The target was a bacterial acyl dehydratase.

Target sequence: MPPPVTRAMLALYAGASGDHNPIHIDSDAAVAAGLEDVIAHGMLSMAFLGRMLTARVPVEDLVSFRVTFRAPTPVHARPRCTARVVSVDPPADGSDGPRTARLDLTVRLEDGPVTVRGEAVVRLRDTGAVPAPPH

Starting minibinder: EEEERDKEIEELWNFVVKELGLPKADKRQFKAFKKFWKEIFPEDAPKPRLRLEAFLLLLGYLKGQPSPGSTFEIRLKKDGSFSISYKSPQ

All structures and outcomes here were computed rather than measured, with each substitution judged by its predicted interface.

## Position 39

With glutamine in place of the binder's Glu39, predicted association with the target seemed to hold. Both side chains lay against the target's Leu12 from the binder's second helix, suggesting that this contact did not need a charge. The starting design remained the incumbent.

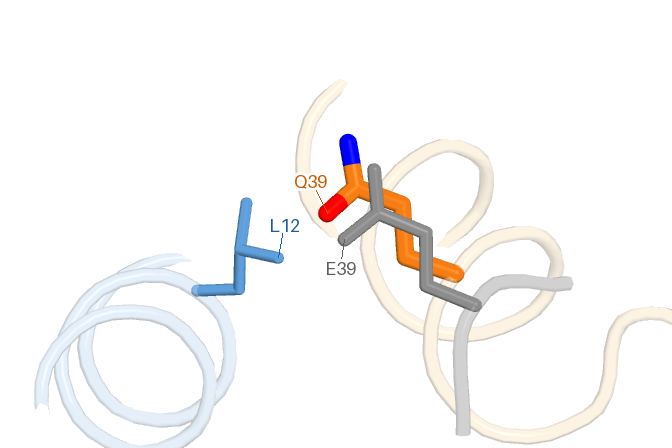
Glutamine in place of Glu39 beside the target's Leu12, with the old side chain gray, the new one orange and target residues blue. Each close-up shows one of several predicted models, with close polar atoms joined by dashes; the text goes by what most predictions agree on, which may be fewer bonds.

## Position 71

Given serine in place of Thr71, the binder was expected to bind no differently. On the binder's first strand, threonine had touched the target's Arg66 and hydrogen-bonded to its Thr68. Serine merely rested against Thr68, so those interactions looked dispensable. Threonine stayed.

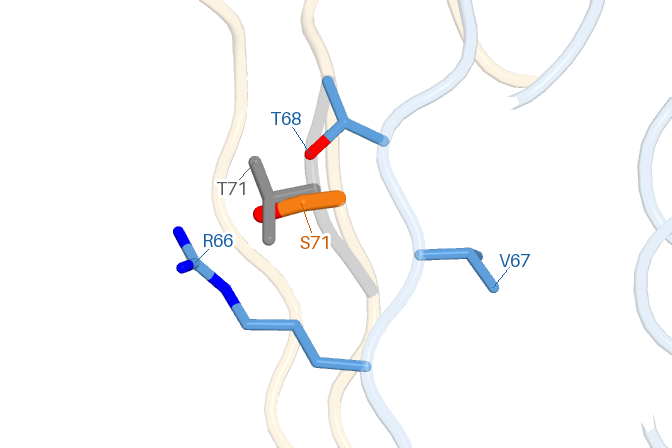
Serine in place of Thr71, with the target's Arg66, Val67 and Thr68.

## Position 41

Alanine in place of Phe41 brought a predicted improvement over the incumbent. The loop phenylalanine had leaned on the target's Arg51, which alanine hardly reached. Meanwhile, the backbone of binder Ile40 gained a hydrogen bond to that arginine, and binder Pro48 and Arg49 met the target's Val59. Removing the ring may have let this region settle better. This mutant became the incumbent.

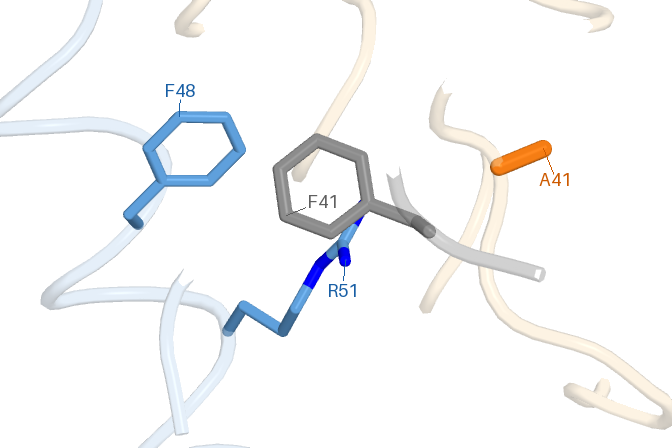
Alanine in place of Phe41, with the target's Phe48 and Arg51.

## Position 70

As I read the prediction, threonine in place of Ser70 was a non-event for binding. Either residue paired with the target's Phe69 through backbone hydrogen bonding, which an extra side-chain methyl need not disturb. The substitution was not kept.

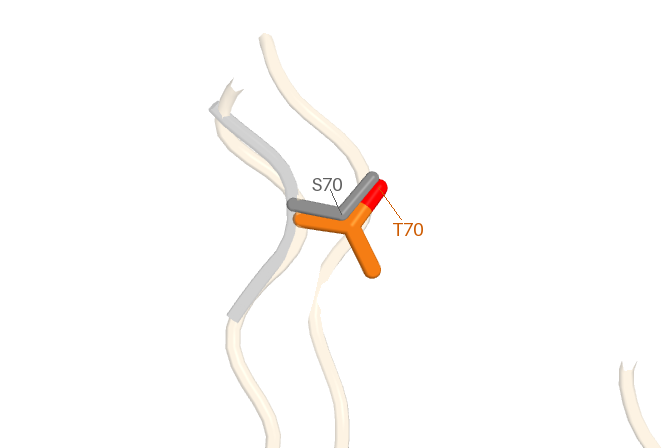
Threonine in place of Ser70, with no target residue near enough to be drawn.

## Position 71 again

Per the model, isoleucine in place of Thr71 probably did not alter affinity. It lay against the target's Arg66 and Thr68, but had no hydroxyl to bond with the latter. As with serine, losing that bond seemed to cost little, and the incumbent stood.

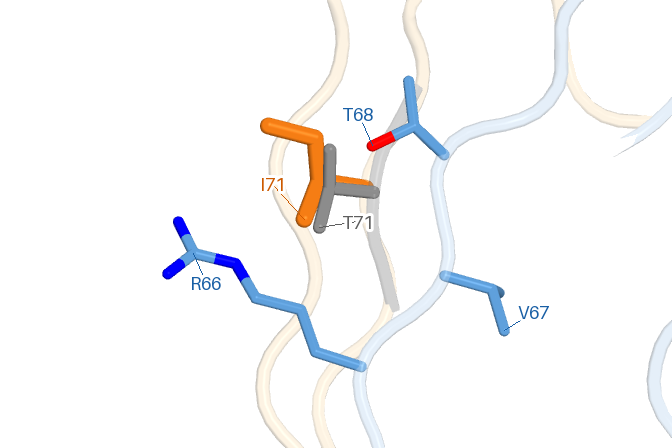
Isoleucine in place of Thr71, with the target's Arg66, Val67 and Thr68.

## Position 59

With tyrosine in place of Leu59, modelled association appeared unchanged. Both residues reached from the binder's third helix to the target's Met43. A flexible methionine can accommodate aliphatic or aromatic partners, and the ring found no additional one. Leucine stayed.

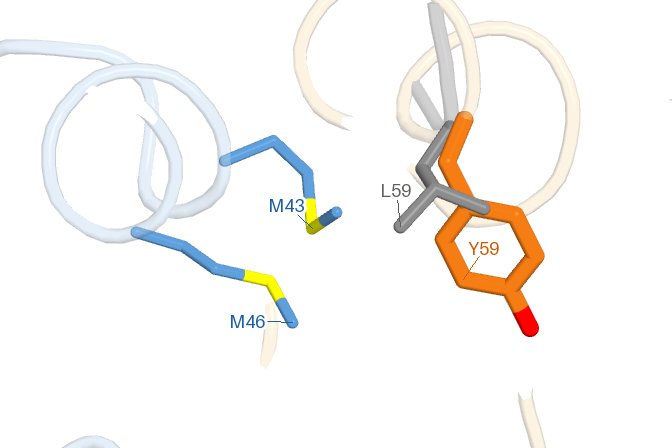
Tyrosine in place of Leu59, with the target's Met43 and Met46.

## Positions 40 and 57

Given leucine in place of Ile40 and alanine in place of Leu57, the binder was predicted to bind worse. Position 40 kept its backbone bond to the target's Arg51, as did position 57 to the target's Tyr13. Alanine, however, gave up leucine's packing against target residues Tyr13, Leu44 and Ala47. That lost hydrophobic contact was the likelier cause, though neither substitution was tried alone. Both were dropped.

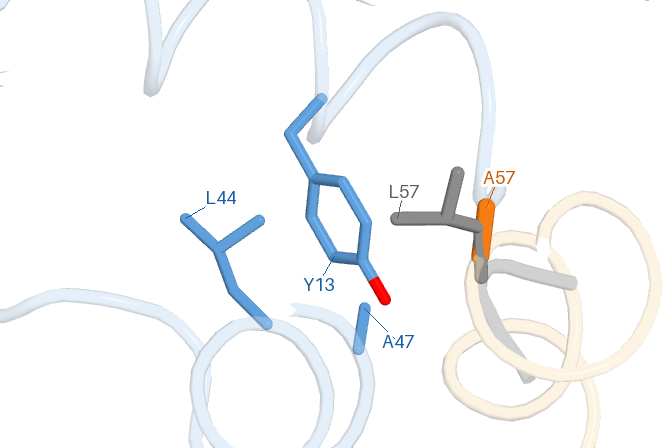
Alanine in place of Leu57, with the target's Tyr13, Leu44 and Ala47.

## Positions 49 and 60

Glutamine in place of Arg49, together with asparagine in place of Gly60, improved on the incumbent's predicted affinity. Both sat in the third helix. Glutamine kept arginine's contact with the target's Thr54, but lost the bond to its backbone and the contact with target Val59.

Gly60 had only grazed the target's Ser17 and Met43, whereas asparagine nestled against both and hydrogen-bonded to its Asp19. Binder Tyr61 also gained a bond to the backbone of target Ala16. Filling a partly polar gap with an amide plausibly helped, but the substitutions could not be credited separately. Both were carried forward.

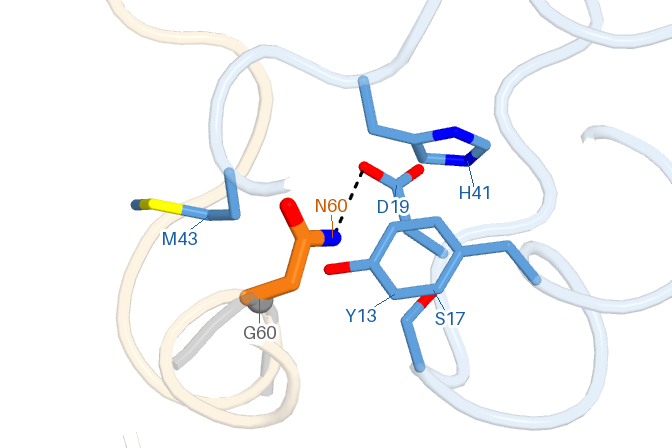
Asparagine in place of Gly60, with the target's Tyr13, Ser17, Asp19, His41 and Met43.

## Positions 40 and 76

Aspartate in place of both Ile40 and Leu76 was, by my reading, a large predicted loss for binding. Ile40 had made its backbone bond to the target's Arg51, while Leu76 had lain against the target's Val59 and Leu62 and paired with its Val63 backbone. The mutant could not be placed reliably, so there were no new contacts to read. Charge is costly in greasy surroundings, but either substitution could have been responsible. Neither was kept.

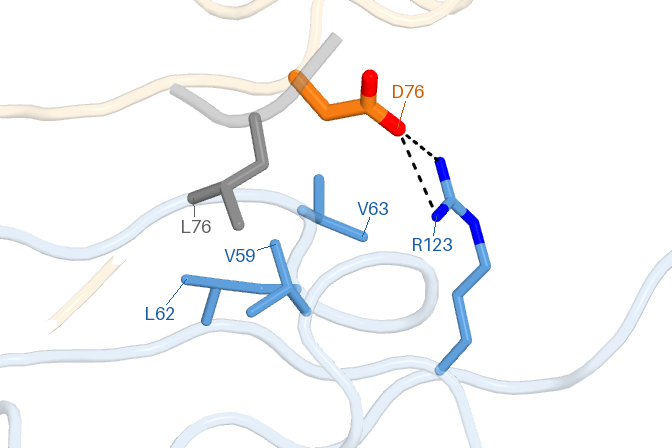
Aspartate in place of Leu76, with the target's Val59, Leu62, Val63 and Arg123.

## Position 33

According to the model, asparagine in place of Phe33 probably lowered affinity sharply. The phenylalanine, in the second helix, had rested on the target's Ala16. Asparagine still touched it and added hydrogen bonds to the target backbone at Gly15 and Ala16. But binder Tyr61 lost its own bond to Ala16, and binder Asn60 left the target's Ser17. The new bonds apparently could not replace a bulky ring, and the mutant was discarded.

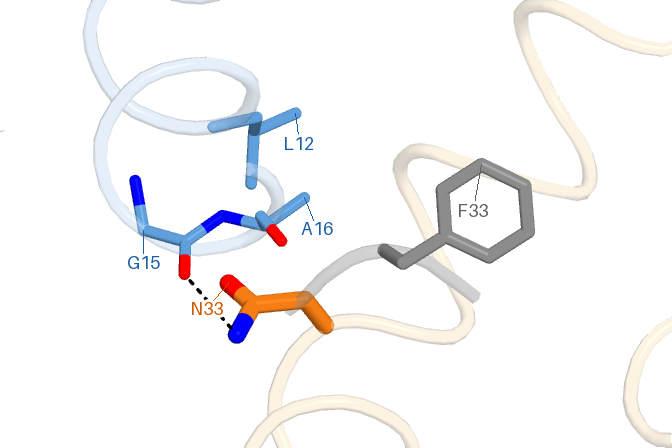
Asparagine in place of Phe33, with the old binder laid onto the new pose and the target's Leu12, Gly15 and Ala16 drawn.

## Position 33 again

With tryptophan in place of Phe33, predicted association seemed to hold steady. Tryptophan covered the target's Ala16 as phenylalanine had. Set beside asparagine, this suggested a need for nonpolar bulk, with no reward for a still larger ring. Phenylalanine stayed.

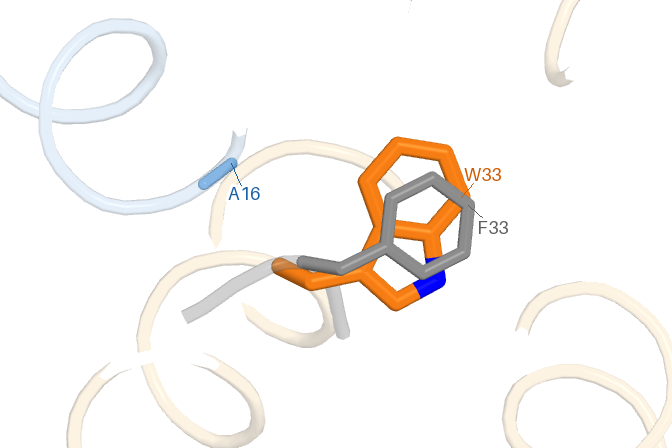
Tryptophan in place of Phe33, with the target's Ala16.

## Positions 70 and 72

Given aspartate in place of Ser70 and tyrosine in place of Phe72, the binder was expected to bind better. Position 70 still paired with the backbone of the target's Phe69. Tyrosine, like phenylalanine, lay against target residues Met43, Met46 and Phe69 and paired with the backbone of Val67. Binder Leu57 regained a contact with the target's Leu44, but so had it in the neutral tryptophan mutant, so the contacts did not explain the gain. The pair entered the incumbent together.

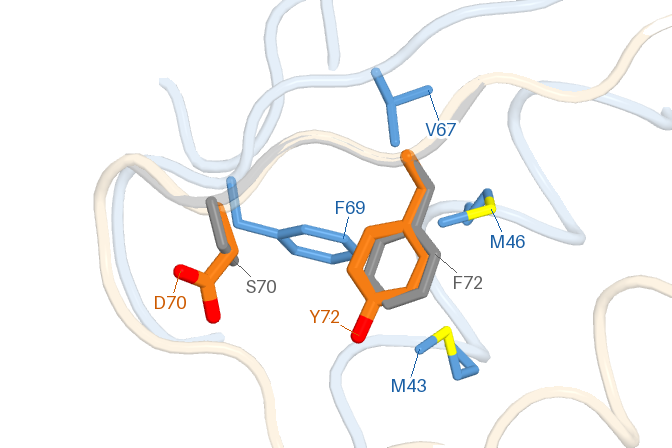
Tyrosine in place of Phe72 and aspartate in place of Ser70, with the target's Met43, Met46, Val67 and Phe69.

## Positions 72 and 76

Histidine in place of Tyr72, with phenylalanine in place of Leu76, left predicted affinity level with the incumbent's. Histidine kept the contacts of tyrosine. Leu76 was by then touching only the target's Val59, while phenylalanine also spread over target residues Leu62 through Phe65 and bonded to the Val63 backbone. The broader contact brought no net benefit, though the two effects might have cancelled. Neither was kept.

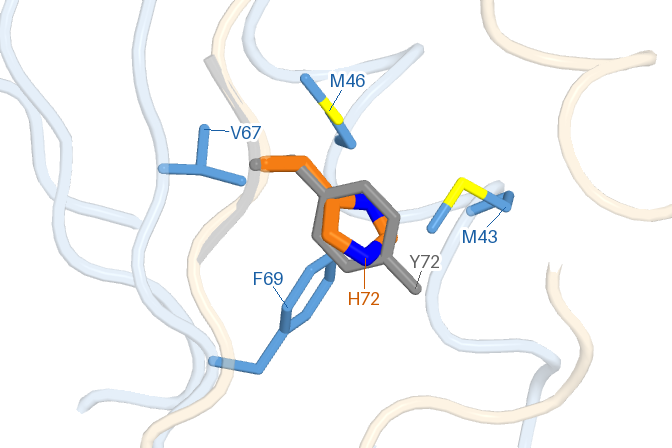
Histidine in place of Tyr72, with the target's Met43, Met46, Val67 and Phe69.

## Position 76

I read isoleucine in place of Leu76 as neutral for predicted binding. It kept the contact with the target's Val59, and added one with its Leu62 and a backbone bond to its Val63. This end of the strand seemed to accept various hydrophobic shapes. Leucine stayed.

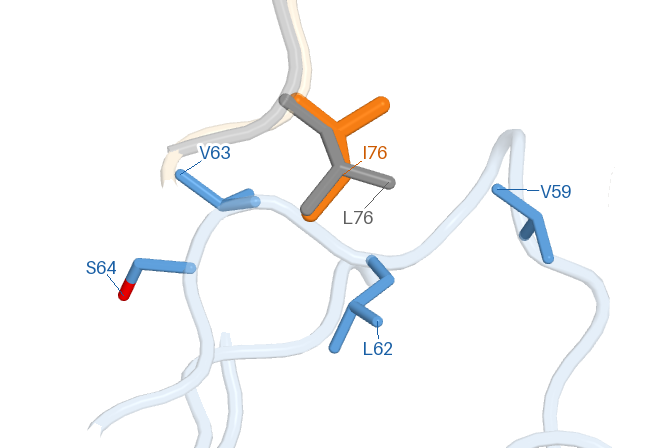
Isoleucine in place of Leu76, with the target's Val59, Leu62, Val63 and Ser64.

## Position 56

Per the model, isoleucine in place of Leu56 probably boosted affinity. From the third helix, both isomers touched the target's Met46, Ala47 and Phe65, and binder Ile74 now reached that methionine too. Moving the side-chain branch may have improved the fit in this hydrophobic patch, although the contacts changed little. This mutant became the incumbent.

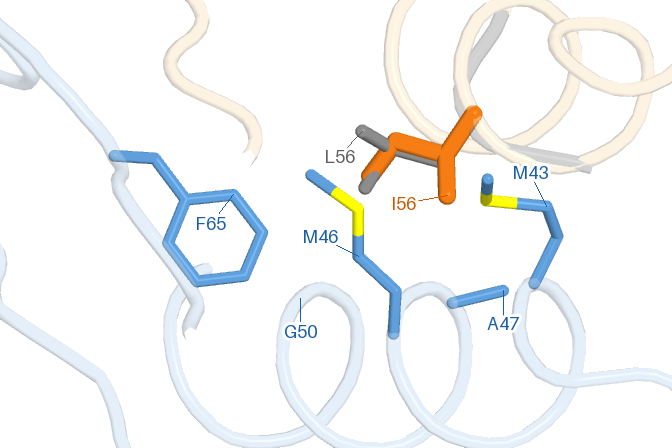
Isoleucine in place of Leu56, with the target's Met43, Met46, Ala47, Gly50 and Phe65.

## Positions 37 and 72

With isoleucine in place of Trp37 and valine in place of Tyr72, modelled association seemed to deteriorate. Position 37 had no consistent target contact either way. Valine kept the backbone pairing and touched the target's Met43 and Met46, but no longer its Phe69. Binder Asn60 and Tyr61 also lost their respective holds on the target's Ser17 and Ala16. The shorter reach at 72 might have been responsible, or the tryptophan might have supported the binder's fold. Both substitutions were dropped.

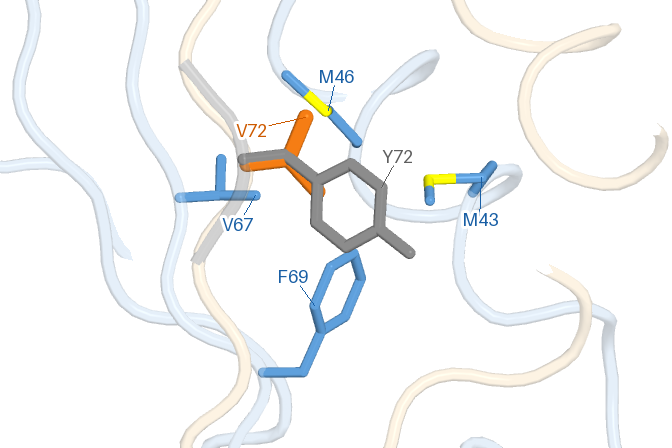
Valine in place of Tyr72, with the target's Met43, Met46, Val67 and Phe69.

## Position 53

Given glutamine in place of Glu53, the binder was predicted to bind far worse. The glutamate, in the third helix, had formed a salt bridge with the target's Arg51. Glutamine instead touched the target's Ala47 and bonded to its backbone. The backbone bonds from binder Ile40 to target Arg51 and from binder Leu57 to target Tyr13 also disappeared. Since the two side chains are similar in size, the charge probably anchored this region. Glutamate stayed.

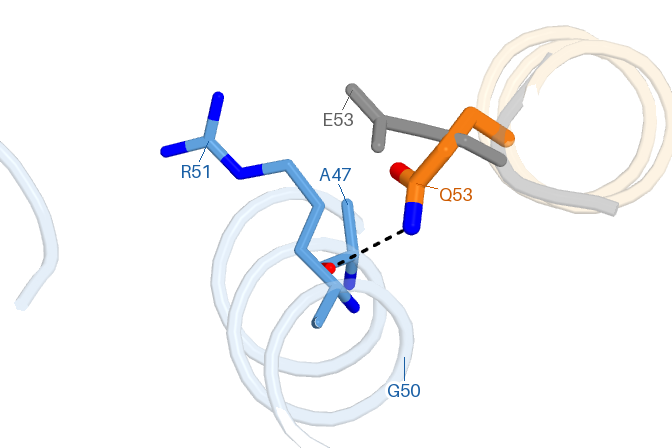
Glutamine in place of Glu53, with the target's Ala47, Gly50 and Arg51.

## Position 48

Lysine in place of Pro48 made no real departure from the incumbent's predicted affinity. At the start of the third helix, either residue touched the target's Val59. Binder Gln49 gained hydrogen bonds to the target's Thr54 and Val57, without evident benefit. Proline stayed.

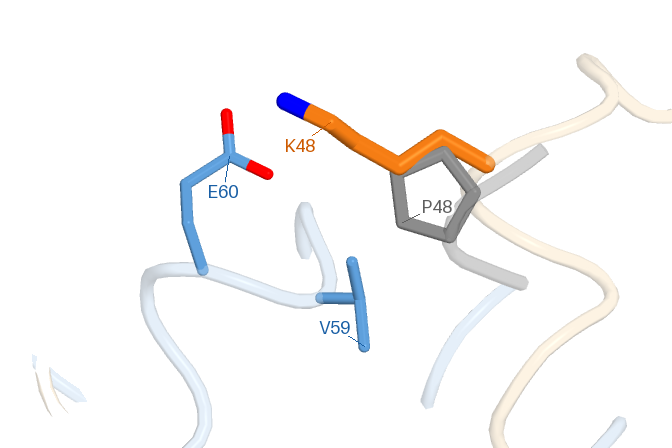
Lysine in place of Pro48, with the target's Val59 and Glu60.

## Position 36

The way I read it, methionine in place of Phe36 was a predicted loss for binding. From the second helix, phenylalanine had spanned the target's Leu12, Tyr13 and Ala16, and methionine missed Ala16. Once more, binder Asn60 left the target's Ser17 and binder Tyr61 lost its bond to Ala16. A broad, rigid ring seemed to support this patch better than a flexible chain, and phenylalanine was retained.

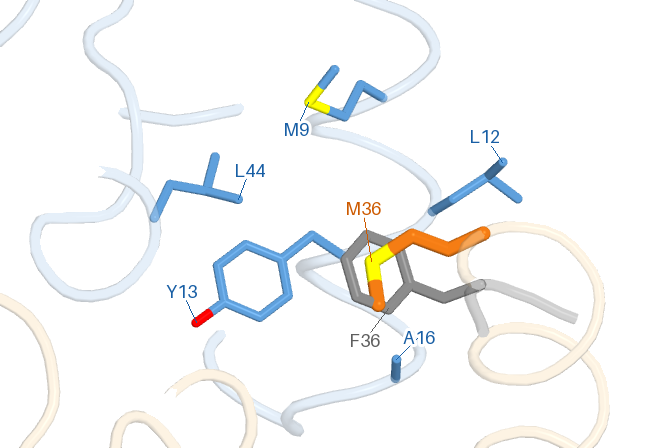
Methionine in place of Phe36, with the target's Met9, Leu12, Tyr13, Ala16 and Leu44.

## What the target wanted

The best design carried Ala41, Gln49, Ile56, Asn60, Asp70 and Tyr72. Its modelled interface was confident, and its predicted binding was far better than that of the start.

Final minibinder: EEEERDKEIEELWNFVVKELGLPKADKRQFKAFKKFWKEIAPEDAPKPQLRLEAFILLLNYLKGQPSPGDTYEIRLKKDGSFSISYKSPQ

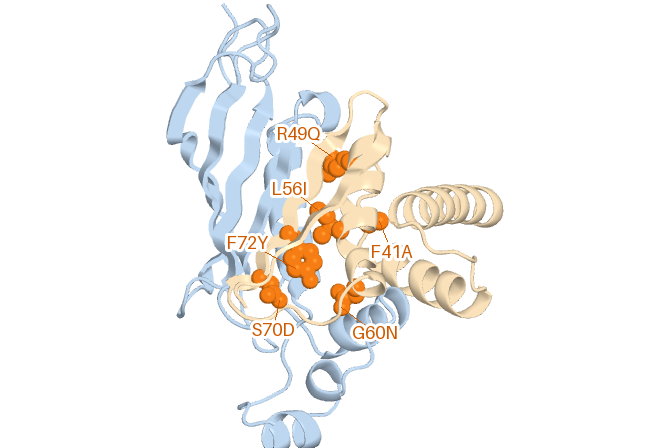
The final complex, with the target pale blue, the binder pale orange and side chains that differ from the start as orange spheres.

The predictions favored aromatic rings at binder positions 33 and 36, near the target's Ala16, and a glutamate at 53 to meet its Arg51, with a small residue at 41. Against the hydrophobic patch around the target's Met43, Met46 and Ala47, they favored isoleucine at 56 and, on evidence from paired substitutions, leucine at 57 and a ring at 72. Asparagine at 60 suited the target's Ser17 and Asp19, though it was only tested alongside Gln49, just as Tyr72 first arrived with Asp70.

The binder's strand from 69 to 76 paired backbone to backbone with the target's strand from Val63 to Phe69, and tolerated several hydrophobic residues at 76. Binder positions 39, 48, 59, 70 and 71 also accepted the alternatives tried.

The predictions argued most strongly against neutralizing Glu53, putting a small polar residue at 33, or placing aspartates at 40 and 76 together. Extra hydrogen bonds were no guarantee of better predicted binding, especially when they came at the expense of a ring or a salt bridge.